The target is an MmcQ-like protein from Porphyromonas.

Target sequence: MNGISQIDELCRQLPYCEADAPFGPEVVTYRLSRRIFALLWLEHDPGMVSLKVNPDLIEPLLDRHSDLQPAFHLNKKHWIQLELPTSESEEWIARLLRHSYAQVWRKLPKVQQRLLPLGIEIYNQAQNEQDLL

Starting antibody Fv, with heavy (HC) and light (LC) chains each numbered sequentially: VH: QITLKESGPTLVKPTQTLTLTCTVSGFSLEDYEINWIRQPPGKALEWLGVIIEPEVIQYNAAFMSRLTITKDNSKNQVVLTMNNMDPVDTATYYCARPDDSIKRNYFAYWGQGTLVTVSS VL: DIQMTQSPSSLSASVGDRVTITCKASQDIRDFLAWYQQKPGKAPKLLIYDATSRFTGVPDRFSGSGYGTDFTFTISSLQPEDIATYFCQQLSSKSTTFGQGTKLEIK

Predicted complex (target, then binder):
């Protein structure tokens, strides 16, 4: 079962990832160029991580993955939450994290994208969105 | 030069809706959380809420039934809307943001504040 | 909400004195605490973040200490320009709250 510490480790492995706590010690935010791609809720029961997703994937993801829920306290059009611990494979979780990262990456100004070359690799790895379903 | 400036009405009648605008410059609004804080005359500061991204907002529970914060990155503006104003809501209203070097939501940059008086 | 109790509420001291102000949190906030200075009619200025770290440009006479629930702000040698109200801020996942402030005056 994959839990809070594994999610934290996977997020921090993404290039240029910066973690901070704008909401206090109970939630960690993970950012690319100061934009949030994940929030890890440390003291929620159950634990959870909130992630950005392509809006077109929200309904299919919720239909196919029992550990996914609509986001609380966030825009449900753009955010989904994964309950923790989860029985989903680490590989699938990593793909979901790369997808969230890519949602942020694609909206960065082109000049910023050029300054962050390792982000291009993550973006390219996330282009097959069918792999998430 | 990082600047934040609050604008809006200075006098509001009870039951009316207050709308305040925080206009920013010297940074990309997309990249930074903006907080609203108020200070009633002679009293402690009260945090109202923070908007990080248009869809990532936290409100003070005491105000959340009356409070909306929105963010328009194209206009460099954050808007506070507070419904059903009462004389106890008379305060100086500030917008503020953290510094780049600090990972937590402490307020390094403040607007000058705008006094809003709520009276008949 | 986490309550911040600040003491004293007011303080009178002479130039050169050591000044100590405290904040007590109603529950453990680790080091998620900041200290501010506010002069009349002005927005607050951030002095100390993460309980002990001085913000850029803040003179060495200002310092902070503490962890958990009990926090101390110190001015090692009071200067005339330090007349202000000082207050703390806590961060938590529910809300951020401020101490009620300590009004500092020169004798």
């Amino acid at each position: 079962m994959n839990g809070i510490s594994q999610i934290d480790e996977l997020c921090r492995q993404l290039p240029y990832c910066e973690a901070d706590a704008p909401f206090g010690p109970e939630v960690v935010t993970y950012r690319l160029s100061r934009r949030i791609f994940a929030l890890l809720w440390l003291e929620h029961d159950p634990g959870m991580v909130s992630l950005k997703v392509n809006p077109d994937l929200i309904e299919p993801l919720l239909d196919r993955h029992s550990d996914l829920q609509p986001a609380f306290h966030l825009n449900k059009k753009h955010w989904i939450q994964l309950e923790l611990p989860t029985s989903e494979s680490e590989e699938w979780i990593a793909r979901l994290l790369r997808h969230s990262y890519a949602q942020v990456w694609r909206k960065l100004p082109k000049v910023q994208q050029r300054l962050l070359p390792l982000g291009i690799e993550i973006y390219n790895q996330a282009q097959n969105e069918q792999d998430l379903l | 030069q990082i600047t934040l400036k609050e604008s809006g009405p200075t006098l509001v009648k009870p039951t009316q809706t207050l709308t305040l605008t925080c206009t920013v410059s010297g940074f990309s609004l997309e990249d930074y959380e903006i907080n609203w804080i108020r200070q009633p005359p002679g009293k402690a500061l009260e945090w109202l809420g923070v908007i990080i991204e248009p869809e990532v907002i936290q409100y003070n529970a005491a105000f959340m039934s009356r409070l909306t914060i929105t963010k328009d990155n194209s206009k460099n503006q954050v808007v506070l809307t507070m419904n059903n104003m009462d004389p106890v809501d008379t305060a100086t209203y500030y917008c503020a943001r953290p510094d780049d070097s600090i990972k937590r939501n402490y307020f390094a940059y403040w607007g000058q504040g705008t006094l809003v008086t709520v009276s008949s | 909400d986490i309550q911040m109790t600040q003491s004293p509420s007011s303080l009178s001291a002479s130039v050169g004195d050591r000044v100590t102000i405290t904040c007590k949190a109603s529950q453990d906030i680790r080091d998620f605490l900041a200290w501010y200075q506010q002069k009349p009619g002005k927005a607050p200025k951030l002095l100390i973040y993460d309980a002990t770290s001085r913000f850029t440009g803040v003179p060495d006479r200002f310092s902070g200490s503490g962890y958990g629930t009990d926090f101390t702000f110190t001015i090692s040698s009071l200067q005339p320009e330090d007349i202000a109200t000082y207050f703390c801020q806590q961060l938590s996942s529910k809300s951020t709250t401020f101490g009620q402030g300590t009004k500092l005056e020169i004798k």

Every structure and binding outcome here comes from computation, not measurement.

## Trial 1: HC N105V

HC N105V, in CDR-H3, gives a large predicted loss against the starting design, the initial reference. The asparagine rests against target P22, whereas the variant cannot be placed reliably on the target. Valine is similar in size, so its branching or lack of an amide may be the problem.

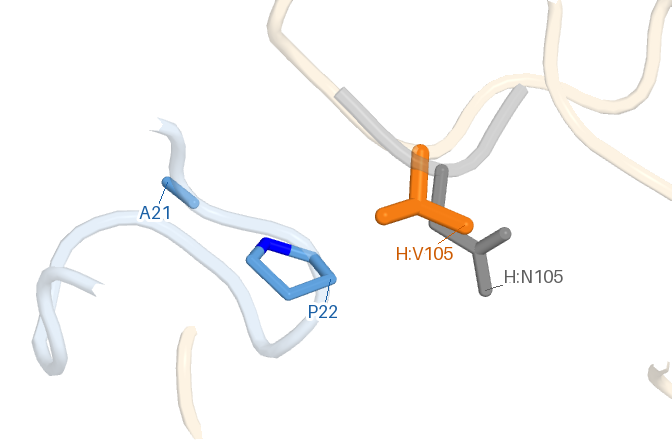
HC N105V is overlaid on the reference pose near target A21 and P22, with the old side chain gray, the new one orange and target residues blue. The close-ups each come from a single predicted structure, whose polar contacts are dashed; the description keeps to bonds found in a majority of the models.

## Trial 2: LC S93K

LC S93K, in CDR-L3, leaves predicted affinity about the same and is not kept. Serine hydrogen-bonds to target E26 and, backbone to backbone, to target F23. Lysine still lies against E26 but makes no salt bridge and loses those bonds, while LC R30 loses its bond to the target P25 backbone. The contacts do not show what compensates.

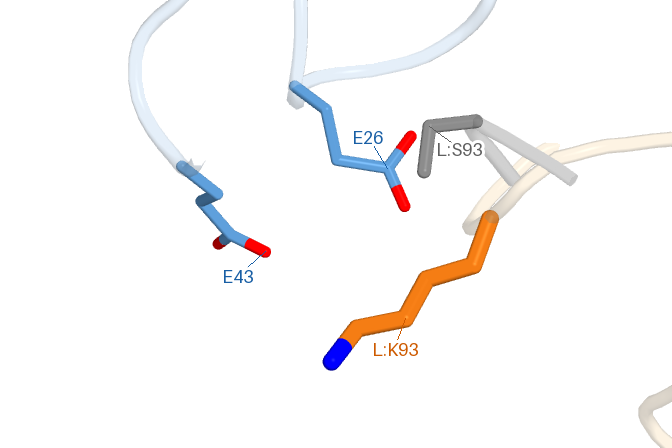
LC S93K is shown near target E26 and E43, with the old binder overlaid on the new pose.

## Trial 3: HC E55Y

HC E55Y, in CDR-H2, is predicted to weaken binding and is dropped. Glutamate sits against target N75 and W79 and shares a backbone hydrogen bond with N75. No dependable complex emerges with tyrosine, whose rigid ring may be too bulky here.

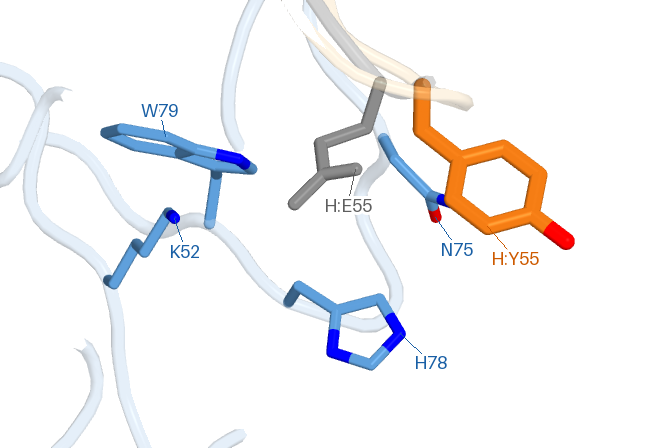
HC E55Y is overlaid on the reference pose beside target K52, N75, H78 and W79.

## Trial 4: HC V56D and LC S92D

The predicted effect of HC V56D with LC S92D is strongly negative, so the reference stands. The CDR-H2 valine nestles among target F23, L74 and W79, while the CDR-L3 serine only grazes the target loop from F23 to E26. The variant's placement is uncertain. Burying a charge among hydrophobic residues is a likely cost, though neither change is tested alone.

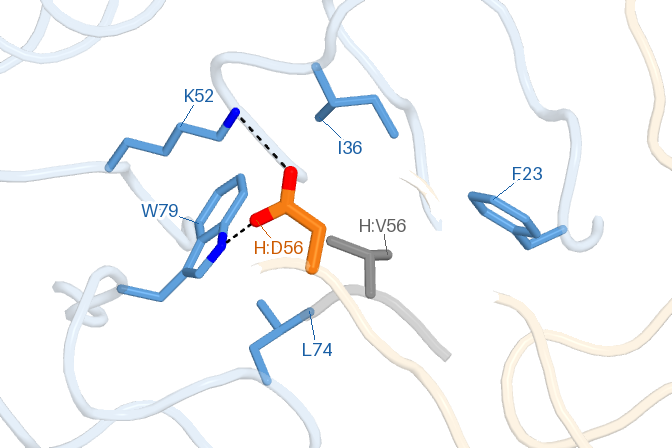
HC V56D is shown among target F23, I36, K52, L74 and W79.

## Trial 5: HC K103R and LC L91R

HC K103R with LC L91R is predicted to bind about as well as the reference, and neither is kept. In CDR-H3, arginine preserves lysine's salt bridge to target E18 and contacts with D20 and A21, adding a hydrogen bond to the A19 backbone. In CDR-L3, where leucine makes only glancing contact, arginine bonds to the target P22 backbone and meets F23. LC R30 loses its bond to target P25, which may offset these additions.

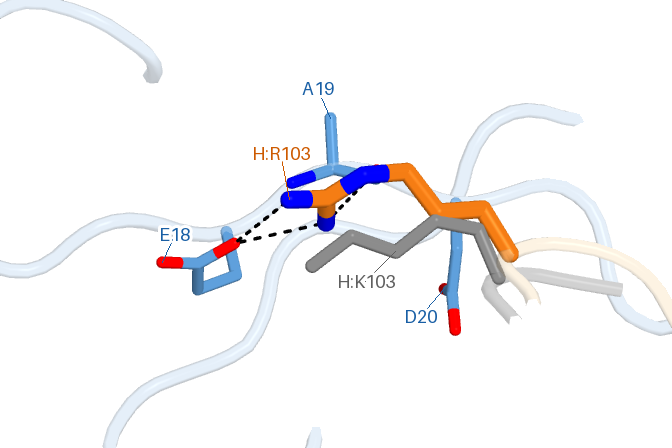
HC K103R is shown beside target E18, A19 and D20.

## Trial 6: HC Y32T and HC R104N

With HC Y32T and HC R104N, predicted affinity decreases sharply, and both are discarded. The CDR-H1 tyrosine leans on target R34, while the CDR-H3 arginine just brushes target A21. Losing the ring against R34 could matter, but the changes come together and yield no trustworthy structure.

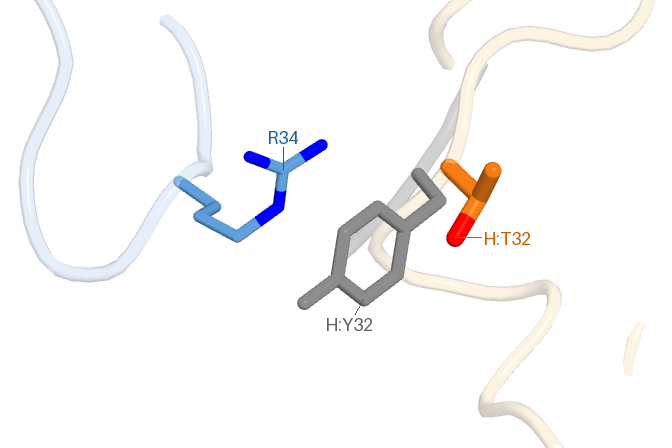
HC Y32T is shown next to target R34.

## Trial 7: LC S93F

LC S93F is predicted to strengthen binding and becomes the reference. Phenylalanine keeps the backbone hydrogen bonds to target F23 and E26, and its ring reaches F23 and the target strand residues V27 and W41. Covering this hydrophobic patch apparently outweighs losing both serine's side-chain bond to E26 and the bond from LC R30 to target P25.

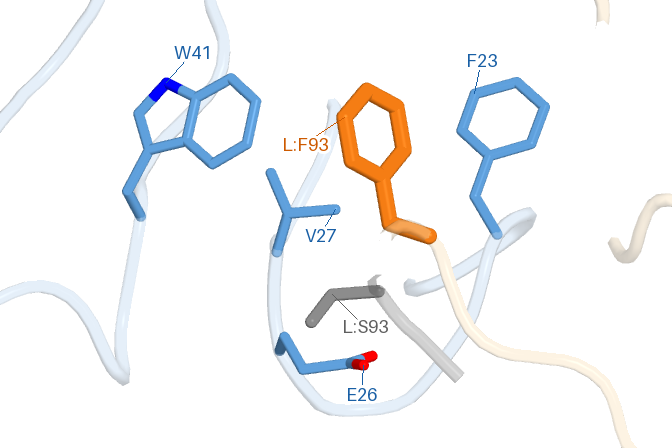
LC S93F is shown with target F23, E26, V27 and W41.

## Trial 8: HC V56L and LC L91G

Combining HC V56L with LC L91G brings a large predicted loss, and the reference stays. There, the valine contacts target L74 and W79, and the leucine contacts target F23 and G24. The variant has no convincing binding mode. A longer HC side chain might crowd its site, or glycine might remove packing and loosen CDR-L3.

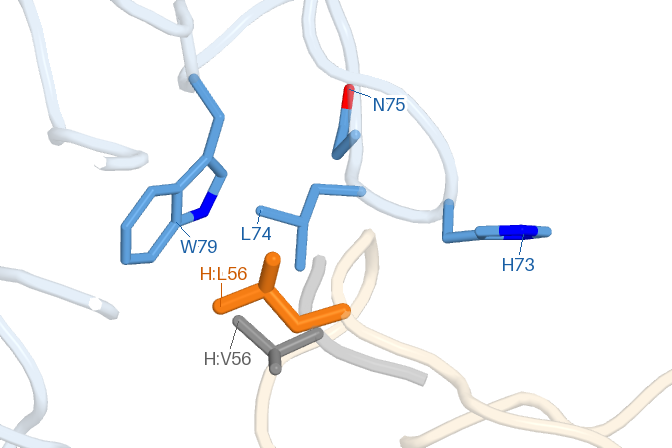
HC V56L is overlaid on the reference pose near target H73, L74, N75 and W79.

## Trial 9: HC E55D

HC E55D gives a predicted gain and is carried forward. Glutamate lies against target N75 and H78 in the reference. Aspartate stays against N75 and hydrogen-bonds to target W79, suggesting that the shorter acid fits this spot more closely. Elsewhere, HC K103 gives up its salt bridge to target E18.

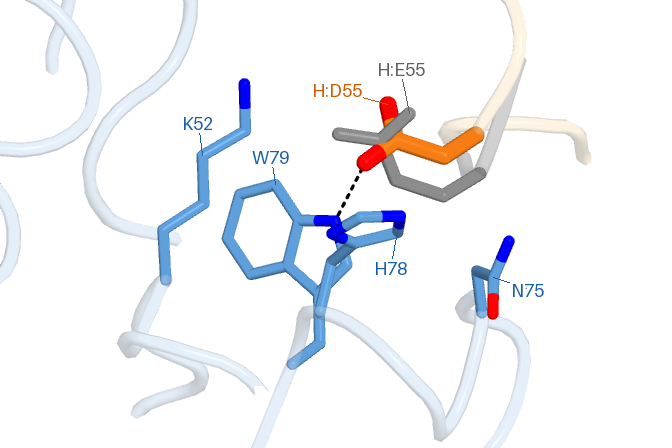
HC E55D is shown with target K52, N75, H78 and W79.

## Trial 10: HC K103G and HC R104L

The variant with HC K103G and HC R104L is predicted to bind much worse and is set aside. The lysine rests on target D20, and the arginine only skims target A21 and P22. Such modest contacts hardly explain the loss, and the new complex is too uncertain to read. Removing positive charges near target E18 and D20, or reshaping CDR-H3, may contribute.

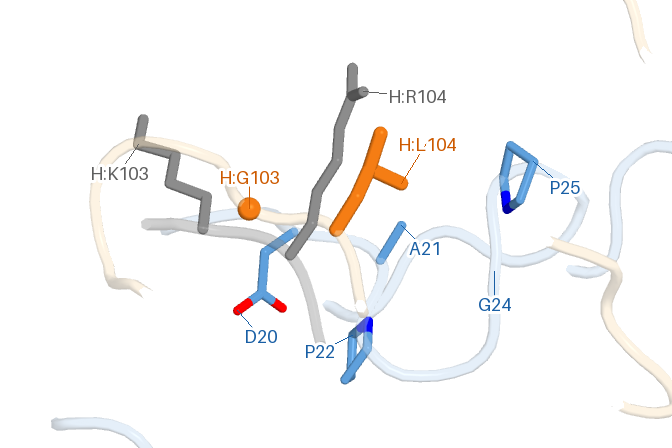
HC K103G and HC R104L are shown near target D20, A21, P22, G24 and P25.

## Trial 11: LC F93N

LC F93N has a negative predicted effect, so phenylalanine stays. Asparagine holds on to target E26 but loses the backbone bond to target F23 and the ring's contacts with V27, W41 and H73. Elsewhere, HC K103 regains its salt bridge to target E18, while HC E33 approaches the like-charged target D20. A small polar residue probably leaves the hydrophobic patch uncovered.

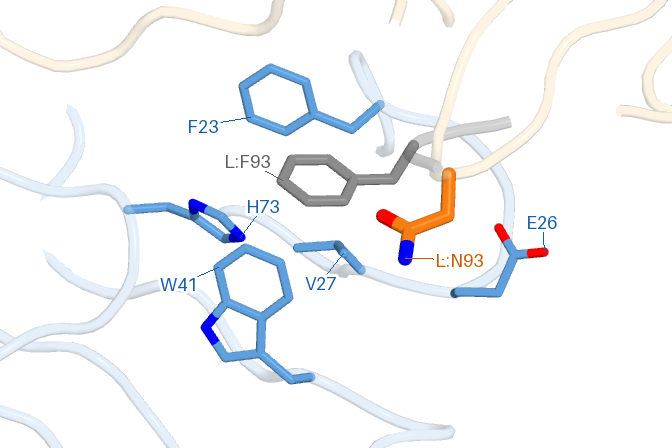
LC F93N is shown with target F23, E26, V27, W41 and H73.

## Trial 12: LC L91Y

LC L91Y is predicted to weaken binding greatly and is not adopted. Leucine sits against target F23, and the tyrosine variant cannot be positioned with confidence. Since arginine is tolerated here in an earlier paired change, the ring's shape and rigidity seem likelier causes than size alone.

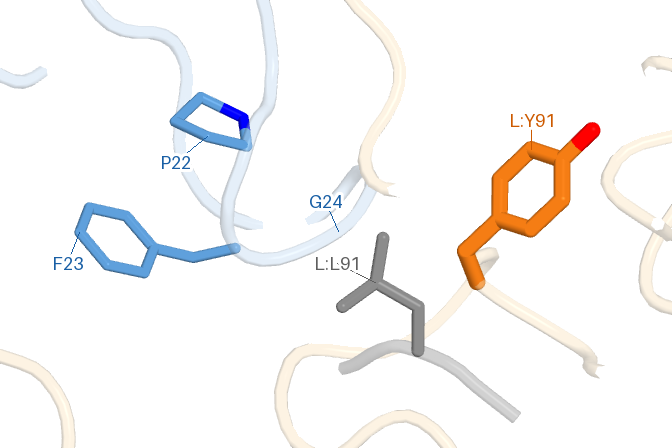
LC L91Y is shown beside target P22, F23 and G24.

## Trial 13: HC Q58F and LC F93I

With HC Q58F and LC F93I, predicted affinity increases greatly, and both enter the reference. In CDR-H2, glutamine scarcely reaches target H73, whereas phenylalanine covers target L39, W41, H73 and L74. The LC isoleucine keeps the backbone bonds and contacts target F23, E26, V27 and W41, but no longer H73.

The salt bridge to target K52 also passes from HC E53 to HC D55, and LC K94 meets target W41. The two new side chains appear to share one hydrophobic surface, though neither can be credited alone.

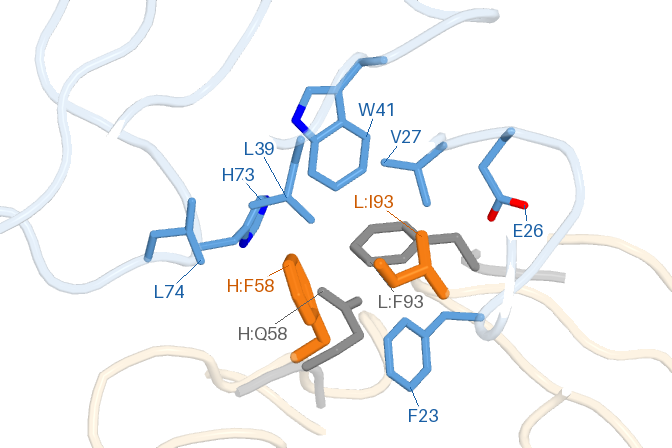
HC Q58F and LC F93I are shown with target F23, E26, V27, L39, W41, H73 and L74.

## Trial 14: HC D31E

The predicted effect of HC D31E, in CDR-H1, is roughly neutral, so aspartate stays. Both acids make a backbone hydrogen bond with target R34. Glutamate exchanges the salt bridge to target R35 for packing against R34, seemingly an even trade.

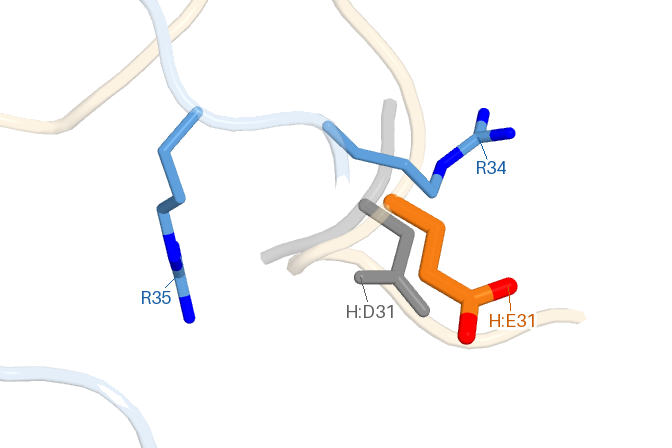
HC D31E is shown next to target R34 and R35.

## What the predictions favor

The best design comes from trial 13. It carries HC E55D, HC Q58F and LC S93I and is predicted to bind far better than the start.

Its sequence: VH: QITLKESGPTLVKPTQTLTLTCTVSGFSLEDYEINWIRQPPGKALEWLGVIIEPDVIFYNAAFMSRLTITKDNSKNQVVLTMNNMDPVDTATYYCARPDDSIKRNYFAYWGQGTLVTVSS VL: DIQMTQSPSSLSASVGDRVTITCKASQDIRDFLAWYQQKPGKAPKLLIYDATSRFTGVPDRFSGSGYGTDFTFTISSLQPEDIATYFCQQLSIKSTTFGQGTKLEIK

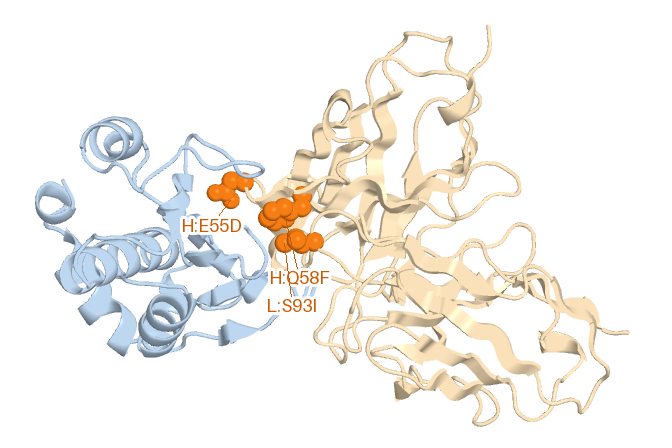
The final complex is shown with the target pale blue, the binder pale orange and side chains that differ from the start as orange spheres.

The predictions favor hydrophobic coverage of target F23, V27, L39, W41 and L74. That means phenylalanine or isoleucine at LC 93, with its backbone bonds intact, and the best combination pairs isoleucine with HC F58. HC I52, HC V56 and LC L91 supply further nonpolar packing, while HC N105 holds the target loop at P22 and F23.

Around this core, the models favor acids facing basic residues: a short aspartate at HC 55 beside target K52 and W79, and HC E30 and HC D31 at target R35. Glutamate is also tolerated at HC 31.

They disfavor tyrosine at HC 55 or LC 91, valine at HC 105 and polar residues at LC 93. Replacing HC Y32, HC V56 or HC R104, or putting glycine at HC 103 or LC 91, also looks risky, though that evidence comes only from paired changes.